# A helical minibinder against a Paenibacillus deaminase

The starting design was a 63-residue, three-helix minibinder that lay across a helix and the neighboring strands of its target, a CMP/dCMP-type deaminase domain-containing protein from Paenibacillus. All structures and binding changes described here were computed, not measured.

Target sequence: MSRHKKFIAFCLKKARKNRIDNYRLAATIIKGGRVIAVGVNSNKAGCLIDPLYENKGVHAELDALCKLSEKQIKGSIMYVAGWSKANNMITSKPCPKCQEYMKKFDLKAVYYSMPNGEYEELTI

Starting design: SKEEIFDAALERQAAIVLAVFRARKADPNKSEEREALYERLLDRADEVFDESVEKYGLEEFLQ

Structure prediction before any mutation:
Amino acid sequence: MSRHKKFIAFCLKKARKNRIDNYRLAATIIKGGRVIAVGVNSNKAGCLIDPLYENKGVHAELDALCKLSEKQIKGSIMYVAGWSKANNMITSKPCPKCQEYMKKFDLKAVYYSMPNGEYEELTI
Amino acid sequence: SKEEIFDAALERQAAIVLAVFRARKADPNKSEEREALYERLLDRADEVFDESVEKYGLEEFLQ
């Protein structure tokens, strides 16, 4: 089956382990078929990492991307996945601020989870 | 199965990546020598994953 479905399932597992009392999201960055970073959402102030996230927590995408240089990220694929507080799969489409933030990284593609366990590609 | 072996290899590689980033963030005594150690650990995680892919013929899952 598609490698994207496999990496979405991997990302769902990482999101599930997040201890936040809220939506639990993870972002996994893949390059050369292997994980180069994982990020999870938290209630820490996102603006401390990047001013674009004024009045926002740390999004999973921000957490993953800020761990790497632009050169390391270039040509990689990012997967985003998440669970509601009630442990249901959710549509994990990156928010507009995350879409703006990621433009500088030259990602090859971004995929996000859907409630049915499938995925969609983010159109940027 | 090959899929289960691949999933285990990926989980091991990811766990090392996560552990290194957590250790680097918490390191009170950062130095050039410590940063080089973290980079070597990340490189080794990639090597172990690549060895597993080759040993068990897992290339179909990298497509």
């Amino acid at each position: 089956m598609s490698r994207h479905k496999k990496f979405i399932a991997f990302c769902l597992k990482k999101a599930r382990k997040n201890r936040i009392d809220n939506y639990r999201l993870a972002a996994t960055i893949i390059k050369g078929g292997r994980v180069i970073a994982v990020g999870v959402n938290s209630n820490k102030a996102g603006c401390l990492i990047d001013p674009l996230y004024e009045n926002k927590g740390v999004h999973a995408e921000l957490d993953a991307l800020c761990k790497l240089s632009e050169k390391q990220i270039k040509g990689s694929i990012m997967y985003v996945a998440g669970w509601s507080k009630a442990n249901n799969m959710i549509t994990s489409k990156p928010c507009p601020k995350c879409q703006e933030y990621m433009k500088k990284f030259d990602l090859k593609a971004v995929y996000y989870s859907m409630p049915n366990g499938e995925y969609e590609e983010l159109t940027i | 199965s090959k899929e289960e072996i691949f999933d285990a290899a990926l989980e091991r590689q990811a766990a090392i990546v996560l552990a290194v980033f957590r250790a680097r963030k918490a390191d009170p005594n950062k130095s050039e020598e410590r940063e080089a150690l973290y980079e070597r650990l990340l490189d080794r995680a990639d090597e172990v994953f690549d060895e597993s892919v080759e040993k068990y013929g897992l290339e179909e899952f990298l497509q």

Binder helix 1 supplied most of the interface. Its L10 and A14 covered target F10 and V35, while its E3, D7 and E11 paired with target K6 and K14. Binder helix 2 met target R34, and the binder's C-terminal end reached target R3, K6 and G33.

## The hydrophobic face and its edges

The first candidate carried L18F, at a helix 1 leucine that rested on target V38. Predicted binding was essentially unchanged, and the starting design remained the running best. The phenylalanine still touched V38. Binder F61 gained a backbone hydrogen bond to target R3, but binder F6 and L10 lost their contacts with target K6 and F10, respectively, so gains and losses may have cancelled.

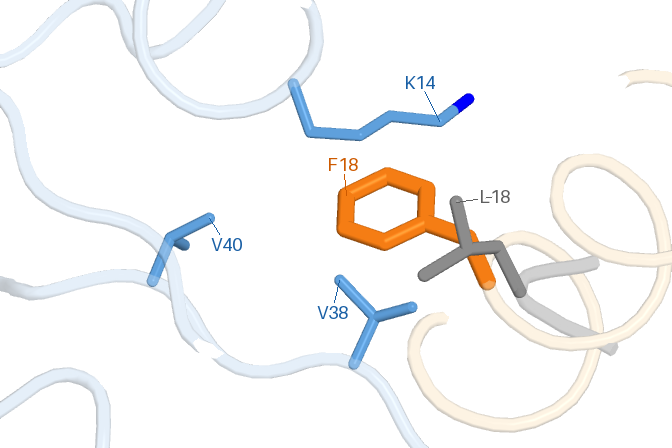
L18F beside target K14, V38 and V40, with the old side chain in gray, the new one in orange and target residues in blue. Each close-up shows one of several predicted models, with close polar atoms joined by dashes; the text goes by what most predictions agree on, which may be fewer bonds.

The next candidate combined A14G, D46E and L62M. Binder A14 had touched target F10 and V35, D46 in helix 2 had lain against target R34, and L62 in helix 3 against target G33. The combination was predicted to diminish binding and was dropped. No reliable pose emerged. Glycine removes a packing methyl group and destabilizes helices, making it a plausible but unproven cause.

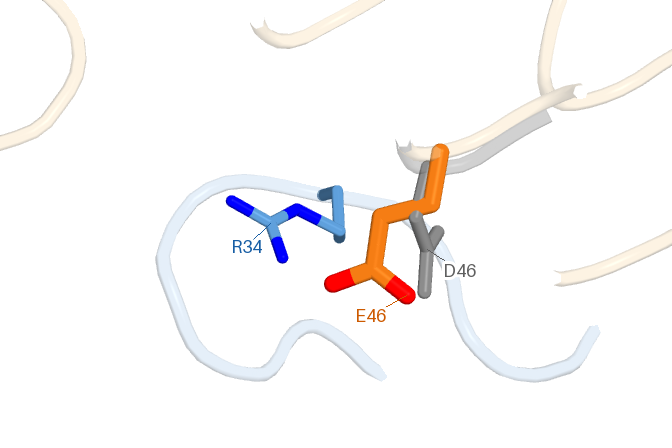
D46E near target R34, with the variant overlaid on the earlier design's pose.

L62I changed only the leucine lying on target G33. Predicted affinity was higher, and this candidate became the running best. The isoleucine kept the same partner. Glycine leaves the target backbone exposed, and a β-branched side chain may have fitted that surface better.

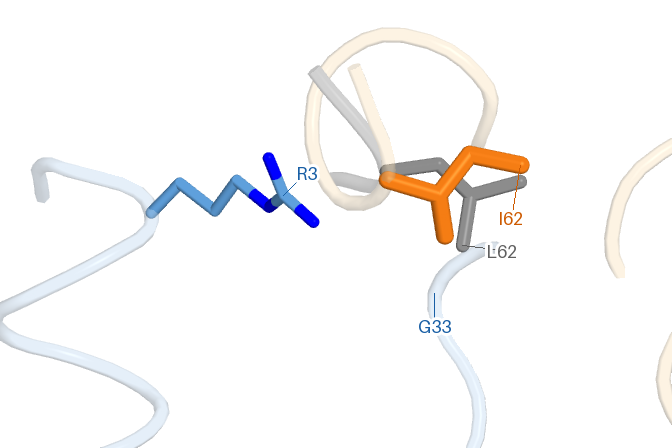
L62I with target R3 and G33.

A14S, D46M and F61L then replaced the alanine on target F10 and V35, the aspartate now salt-bridged to target R34, and the helix 3 phenylalanine against target K6. This candidate was expected to be a much weaker binder and was set aside. Its placement on the target was uncertain. A hydroxyl in a nonpolar patch, a lost charge pair and a missing ring could each have contributed.

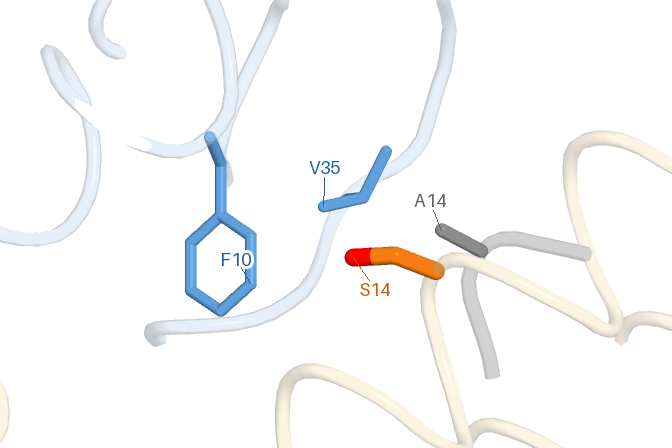
A14S with target F10 and V35.

## Around the target's N-terminal helix, G33 and R34

F6W, Q13L and Q63D came together. In helix 1, binder F6 had packed against target K6 and F7, and Q13 had touched target V35 and hydrogen-bonded to its backbone. The terminal Q63 had made a backbone hydrogen bond to target R3. Predicted binding was far weaker, so none was kept. There was no dependable pose to inspect, though leucine cannot reproduce glutamine's side-chain hydrogen bond.

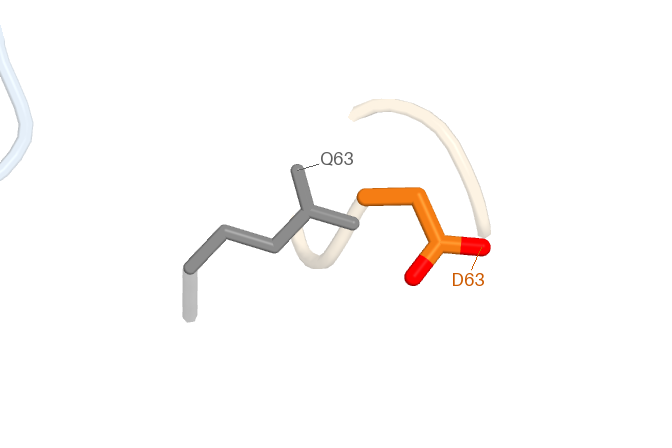
Q63D, with the variant overlaid on the earlier design's pose and no target residue near enough to draw.

E3D shortened a helix 1 glutamate that both packed against target K6 and formed a salt bridge with it. The edit was predicted to boost binding and joined L62I in the running best. The aspartate retained the salt bridge without the packing. The charge pair was apparently what mattered, and a shorter side chain may have given up less flexibility to form it.

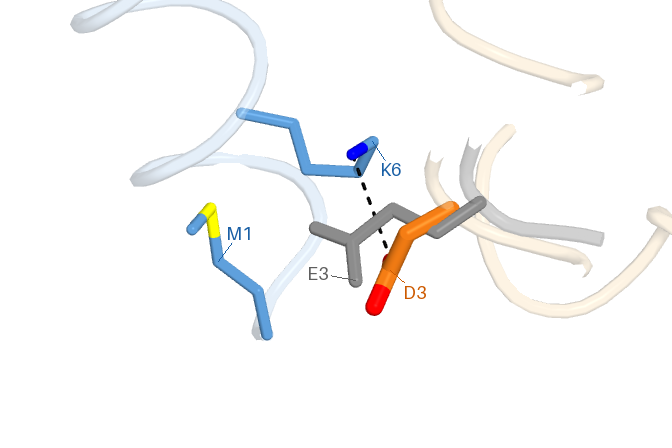
E3D with target M1 and K6.

F49W enlarged the helix 2 ring lying over target G33 and R34. Predicted affinity was lower, and phenylalanine stayed. Tryptophan reached the same residues, suggesting that its extra bulk had to be accommodated without gaining a new partner.

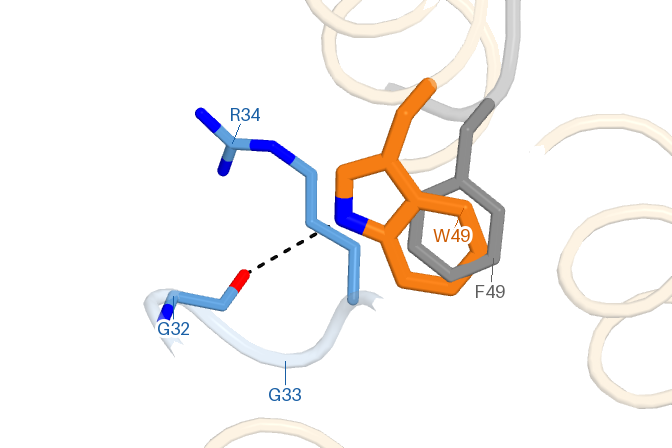
F49W with target G32, G33 and R34.

E60D altered a helix 3 glutamate with no persistent target contact. Predicted binding stayed about level, and the edit was not adopted. The aspartate had no lasting contact either, so preserving the charge probably left the target's surroundings much as they were.

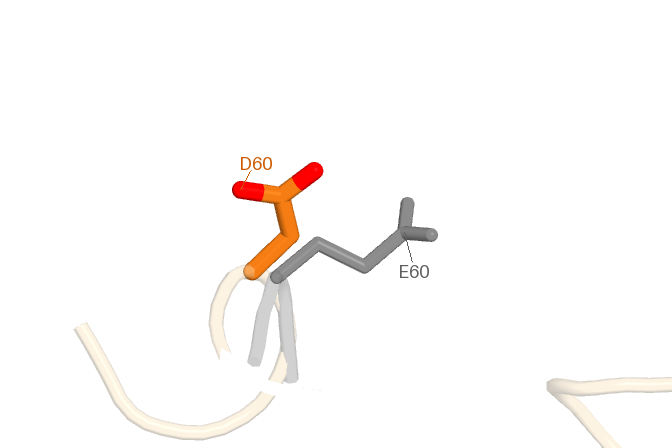
E60D, with no target residue near enough to draw.

F6W was next tried alone, replacing the binder ring against target K6 and F7. It was predicted to diminish binding sharply and was discarded. Tryptophan kept both partners, but farther along helix 1, binder F21 lost contact with target K67. The larger ring may have shifted how the whole helix sat.

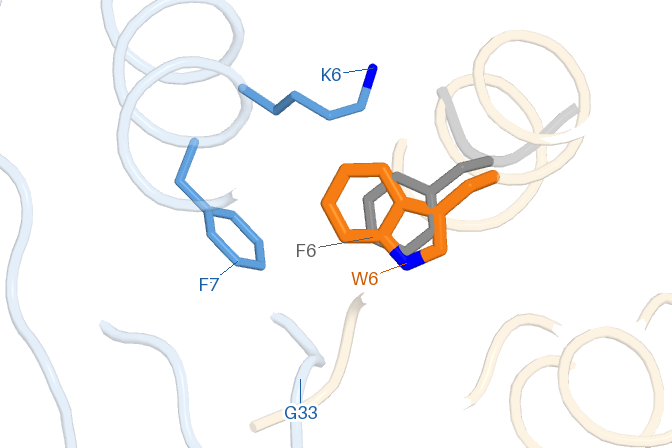
F6W with target K6, F7 and G33.

Q63K changed the terminal residue, which had a backbone hydrogen bond to target R3. This candidate was expected to be a weaker binder, and glutamine was retained. The hydrogen bond survived, so the cost may have come from placing a positive side chain near the arginine.

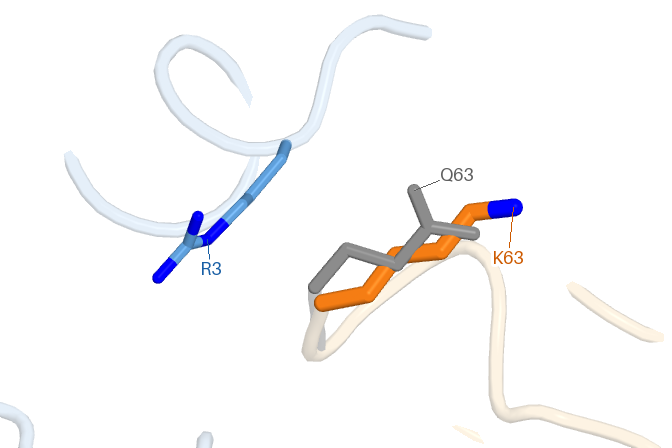
Q63K with target R3.

## Helix 1 along the target strand

F21M replaced the helix 1 ring that touched target A37 and K67. Predicted affinity was much lower, leaving the running best unchanged. Methionine kept those partners and also reached target V38. The contacts did not explain the loss, a reminder that touching more of the target need not help.

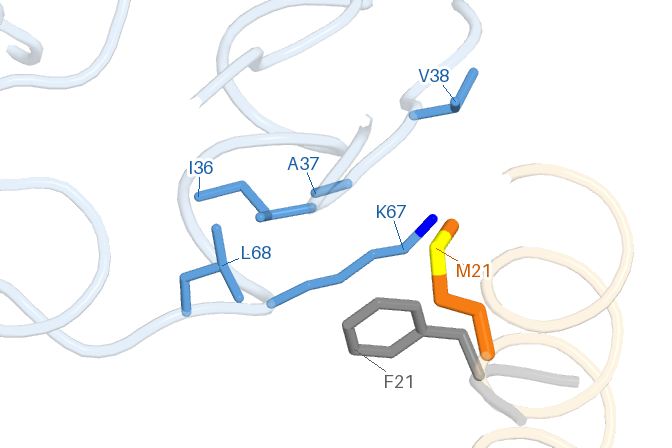
F21M with target I36, A37, V38, K67 and L68.

L10W and L18D changed two binder leucines, the first nestled among target F7, F10 and V35, the second on target V38. The pair was predicted to diminish binding greatly and was not carried forward. No trustworthy pose was found. Tryptophan may have crowded the central patch, and aspartate would have put a charge against valine, but their effects could not be separated.

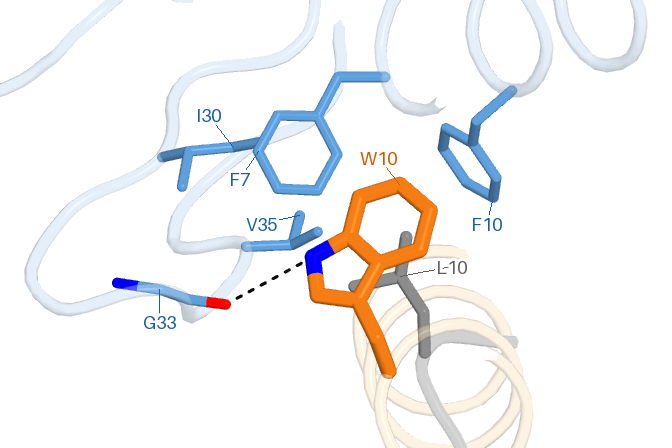
L10W with target F7, F10, I30, G33 and V35.

Another candidate combined L18I, D46N and E54R. Binder L18 had touched target V38, D46 had packed and formed a salt bridge with target R34, and E54 in helix 2 had no regular partner. Predicted binding was stronger, and all three edits entered the running best. I18 touched target K14 as well as V38, N46 kept the packing without the salt bridge, and R54 made no sustained contact. Binder F21 also lost target A37. Better packing at position 18 was one possible reason, although no edit was isolated.

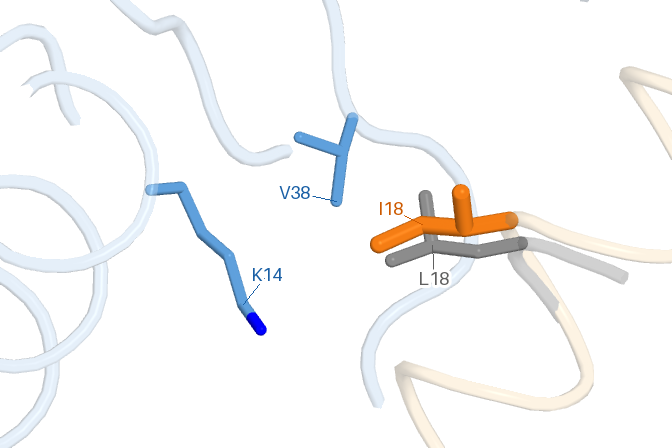
L18I with target K14 and V38.

F21A and E60K followed, replacing the ring on target K67 and the helix 3 glutamate that lacked a steady partner. The pair was predicted to boost binding and became part of the running best. Alanine still touched K67, while the new lysine only grazed target R3. A small residue may have let helix 1 settle more closely than phenylalanine or methionine allowed, but the charge reversal could also have been responsible.

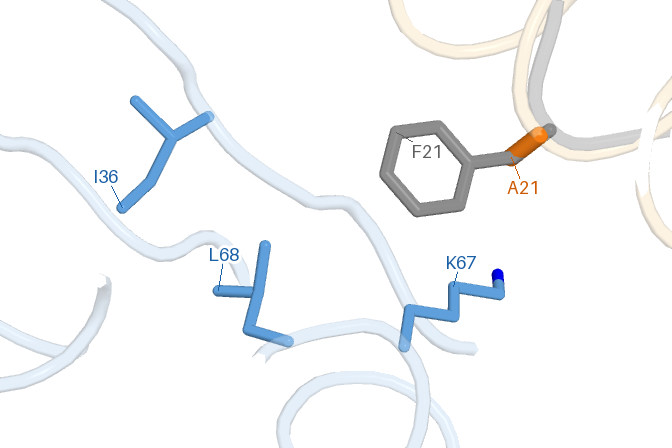
F21A with target I36, K67 and L68.

## Backbone hydrogen bonds and the target's N-terminal end

Q13E and Q63E made two binder glutamines acidic. Q13 had packed on target V35 and hydrogen-bonded to its backbone, and Q63 had made the backbone hydrogen bond to target R3. Predicted affinity was far lower, and both glutamines stayed. E63 preserved its bond, whereas E13 lost its own and merely brushed target R34 and V35. Glutamate lacks glutamine's amide hydrogen-bond donor, which made position 13 the likelier cause, though neither edit was tested alone.

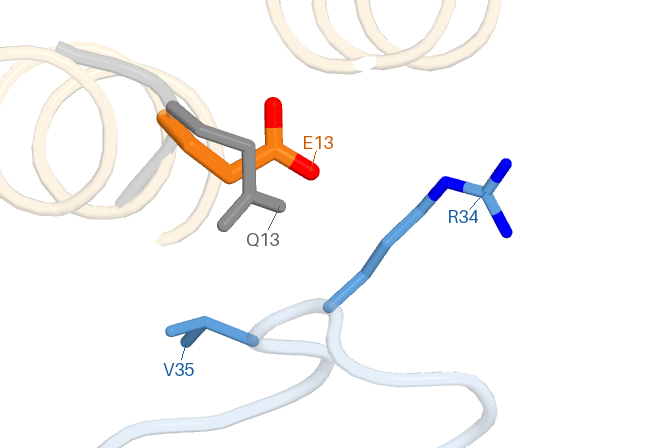
Q13E with target R34 and V35.

F6W was tried on this running best too, where the phenylalanine still lay against target K6 and F7. The candidate was expected to be a weaker binder and was dropped. Tryptophan again reached the same partners, consistent with a site that had little use for a larger ring.

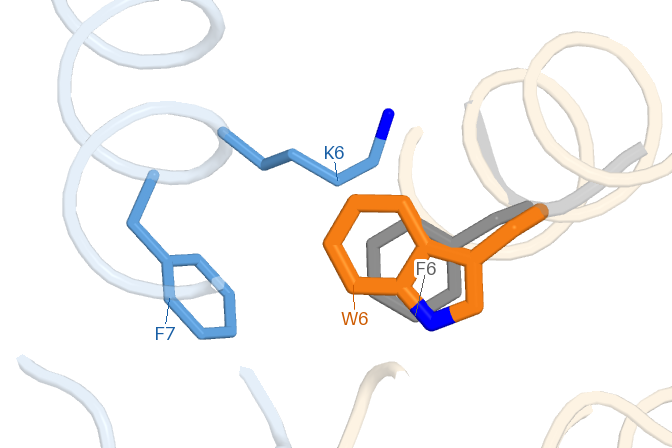
F6W with target K6 and F7.

K60Q and F61L changed neighbors in helix 3, the lysine grazing target R3 and the phenylalanine against target K6. Predicted binding was weaker, and neither was kept. Q60 had no stable contact, and L61 left K6, making only faint contact with target R3 and F7. Losing the ring's packing along the lysine was a plausible cause, but the edit at position 60 may have mattered too.

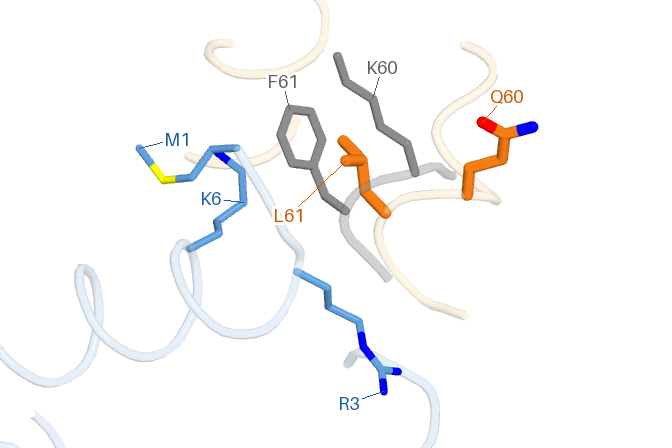
F61L and K60Q with target M1, R3 and K6.

## The assembled interface

The best design overall was the candidate that added F21A and E60K, and it also carried E3D, L18I, D46N, E54R and L62I. It had a confidently modelled interface and was expected to be a much stronger binder than the starting design.

Final design: SKDEIFDAALERQAAIVIAVARARKADPNKSEEREALYERLLDRANEVFDESVRKYGLEKFIQ

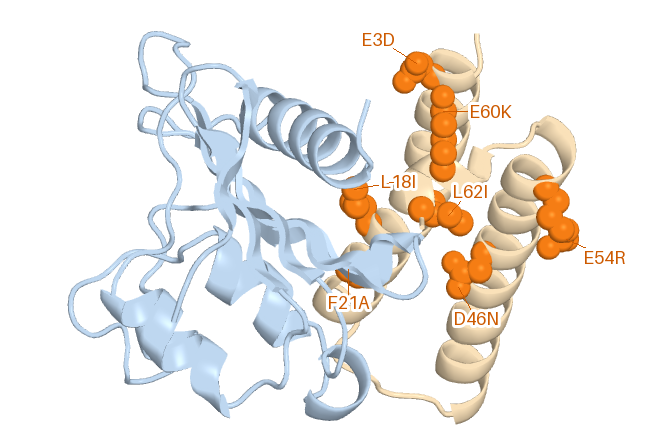
The final complex, with the target in pale blue, the binder in pale orange and the side chains that differ from the start as orange spheres.

The predictions favored a compact nonpolar face on helix 1, with binder L10 and A14 over target F10 and V35, I18 on target V38, and Q13 hydrogen-bonding to the V35 backbone. Acidic side chains bordered this face: binder D3 and D7 paired with target K6, E11 with target K14, and D50 with target R34. Position 46 could do without its charge, at least alongside its companion edits. The best design kept phenylalanine at binder positions 6, 49 and 61, with isoleucine at 62 against target G33 and alanine at 21 against target K67.

The predictions argued against tryptophan at binder positions 6 and 49, methionine at 21 and lysine at 63. Less certainly, because these edits came only in combinations, they also disfavored tryptophan at 10, replacing Q13 or A14, aspartate at 18, leucine at 61 and an acidic residue at 63.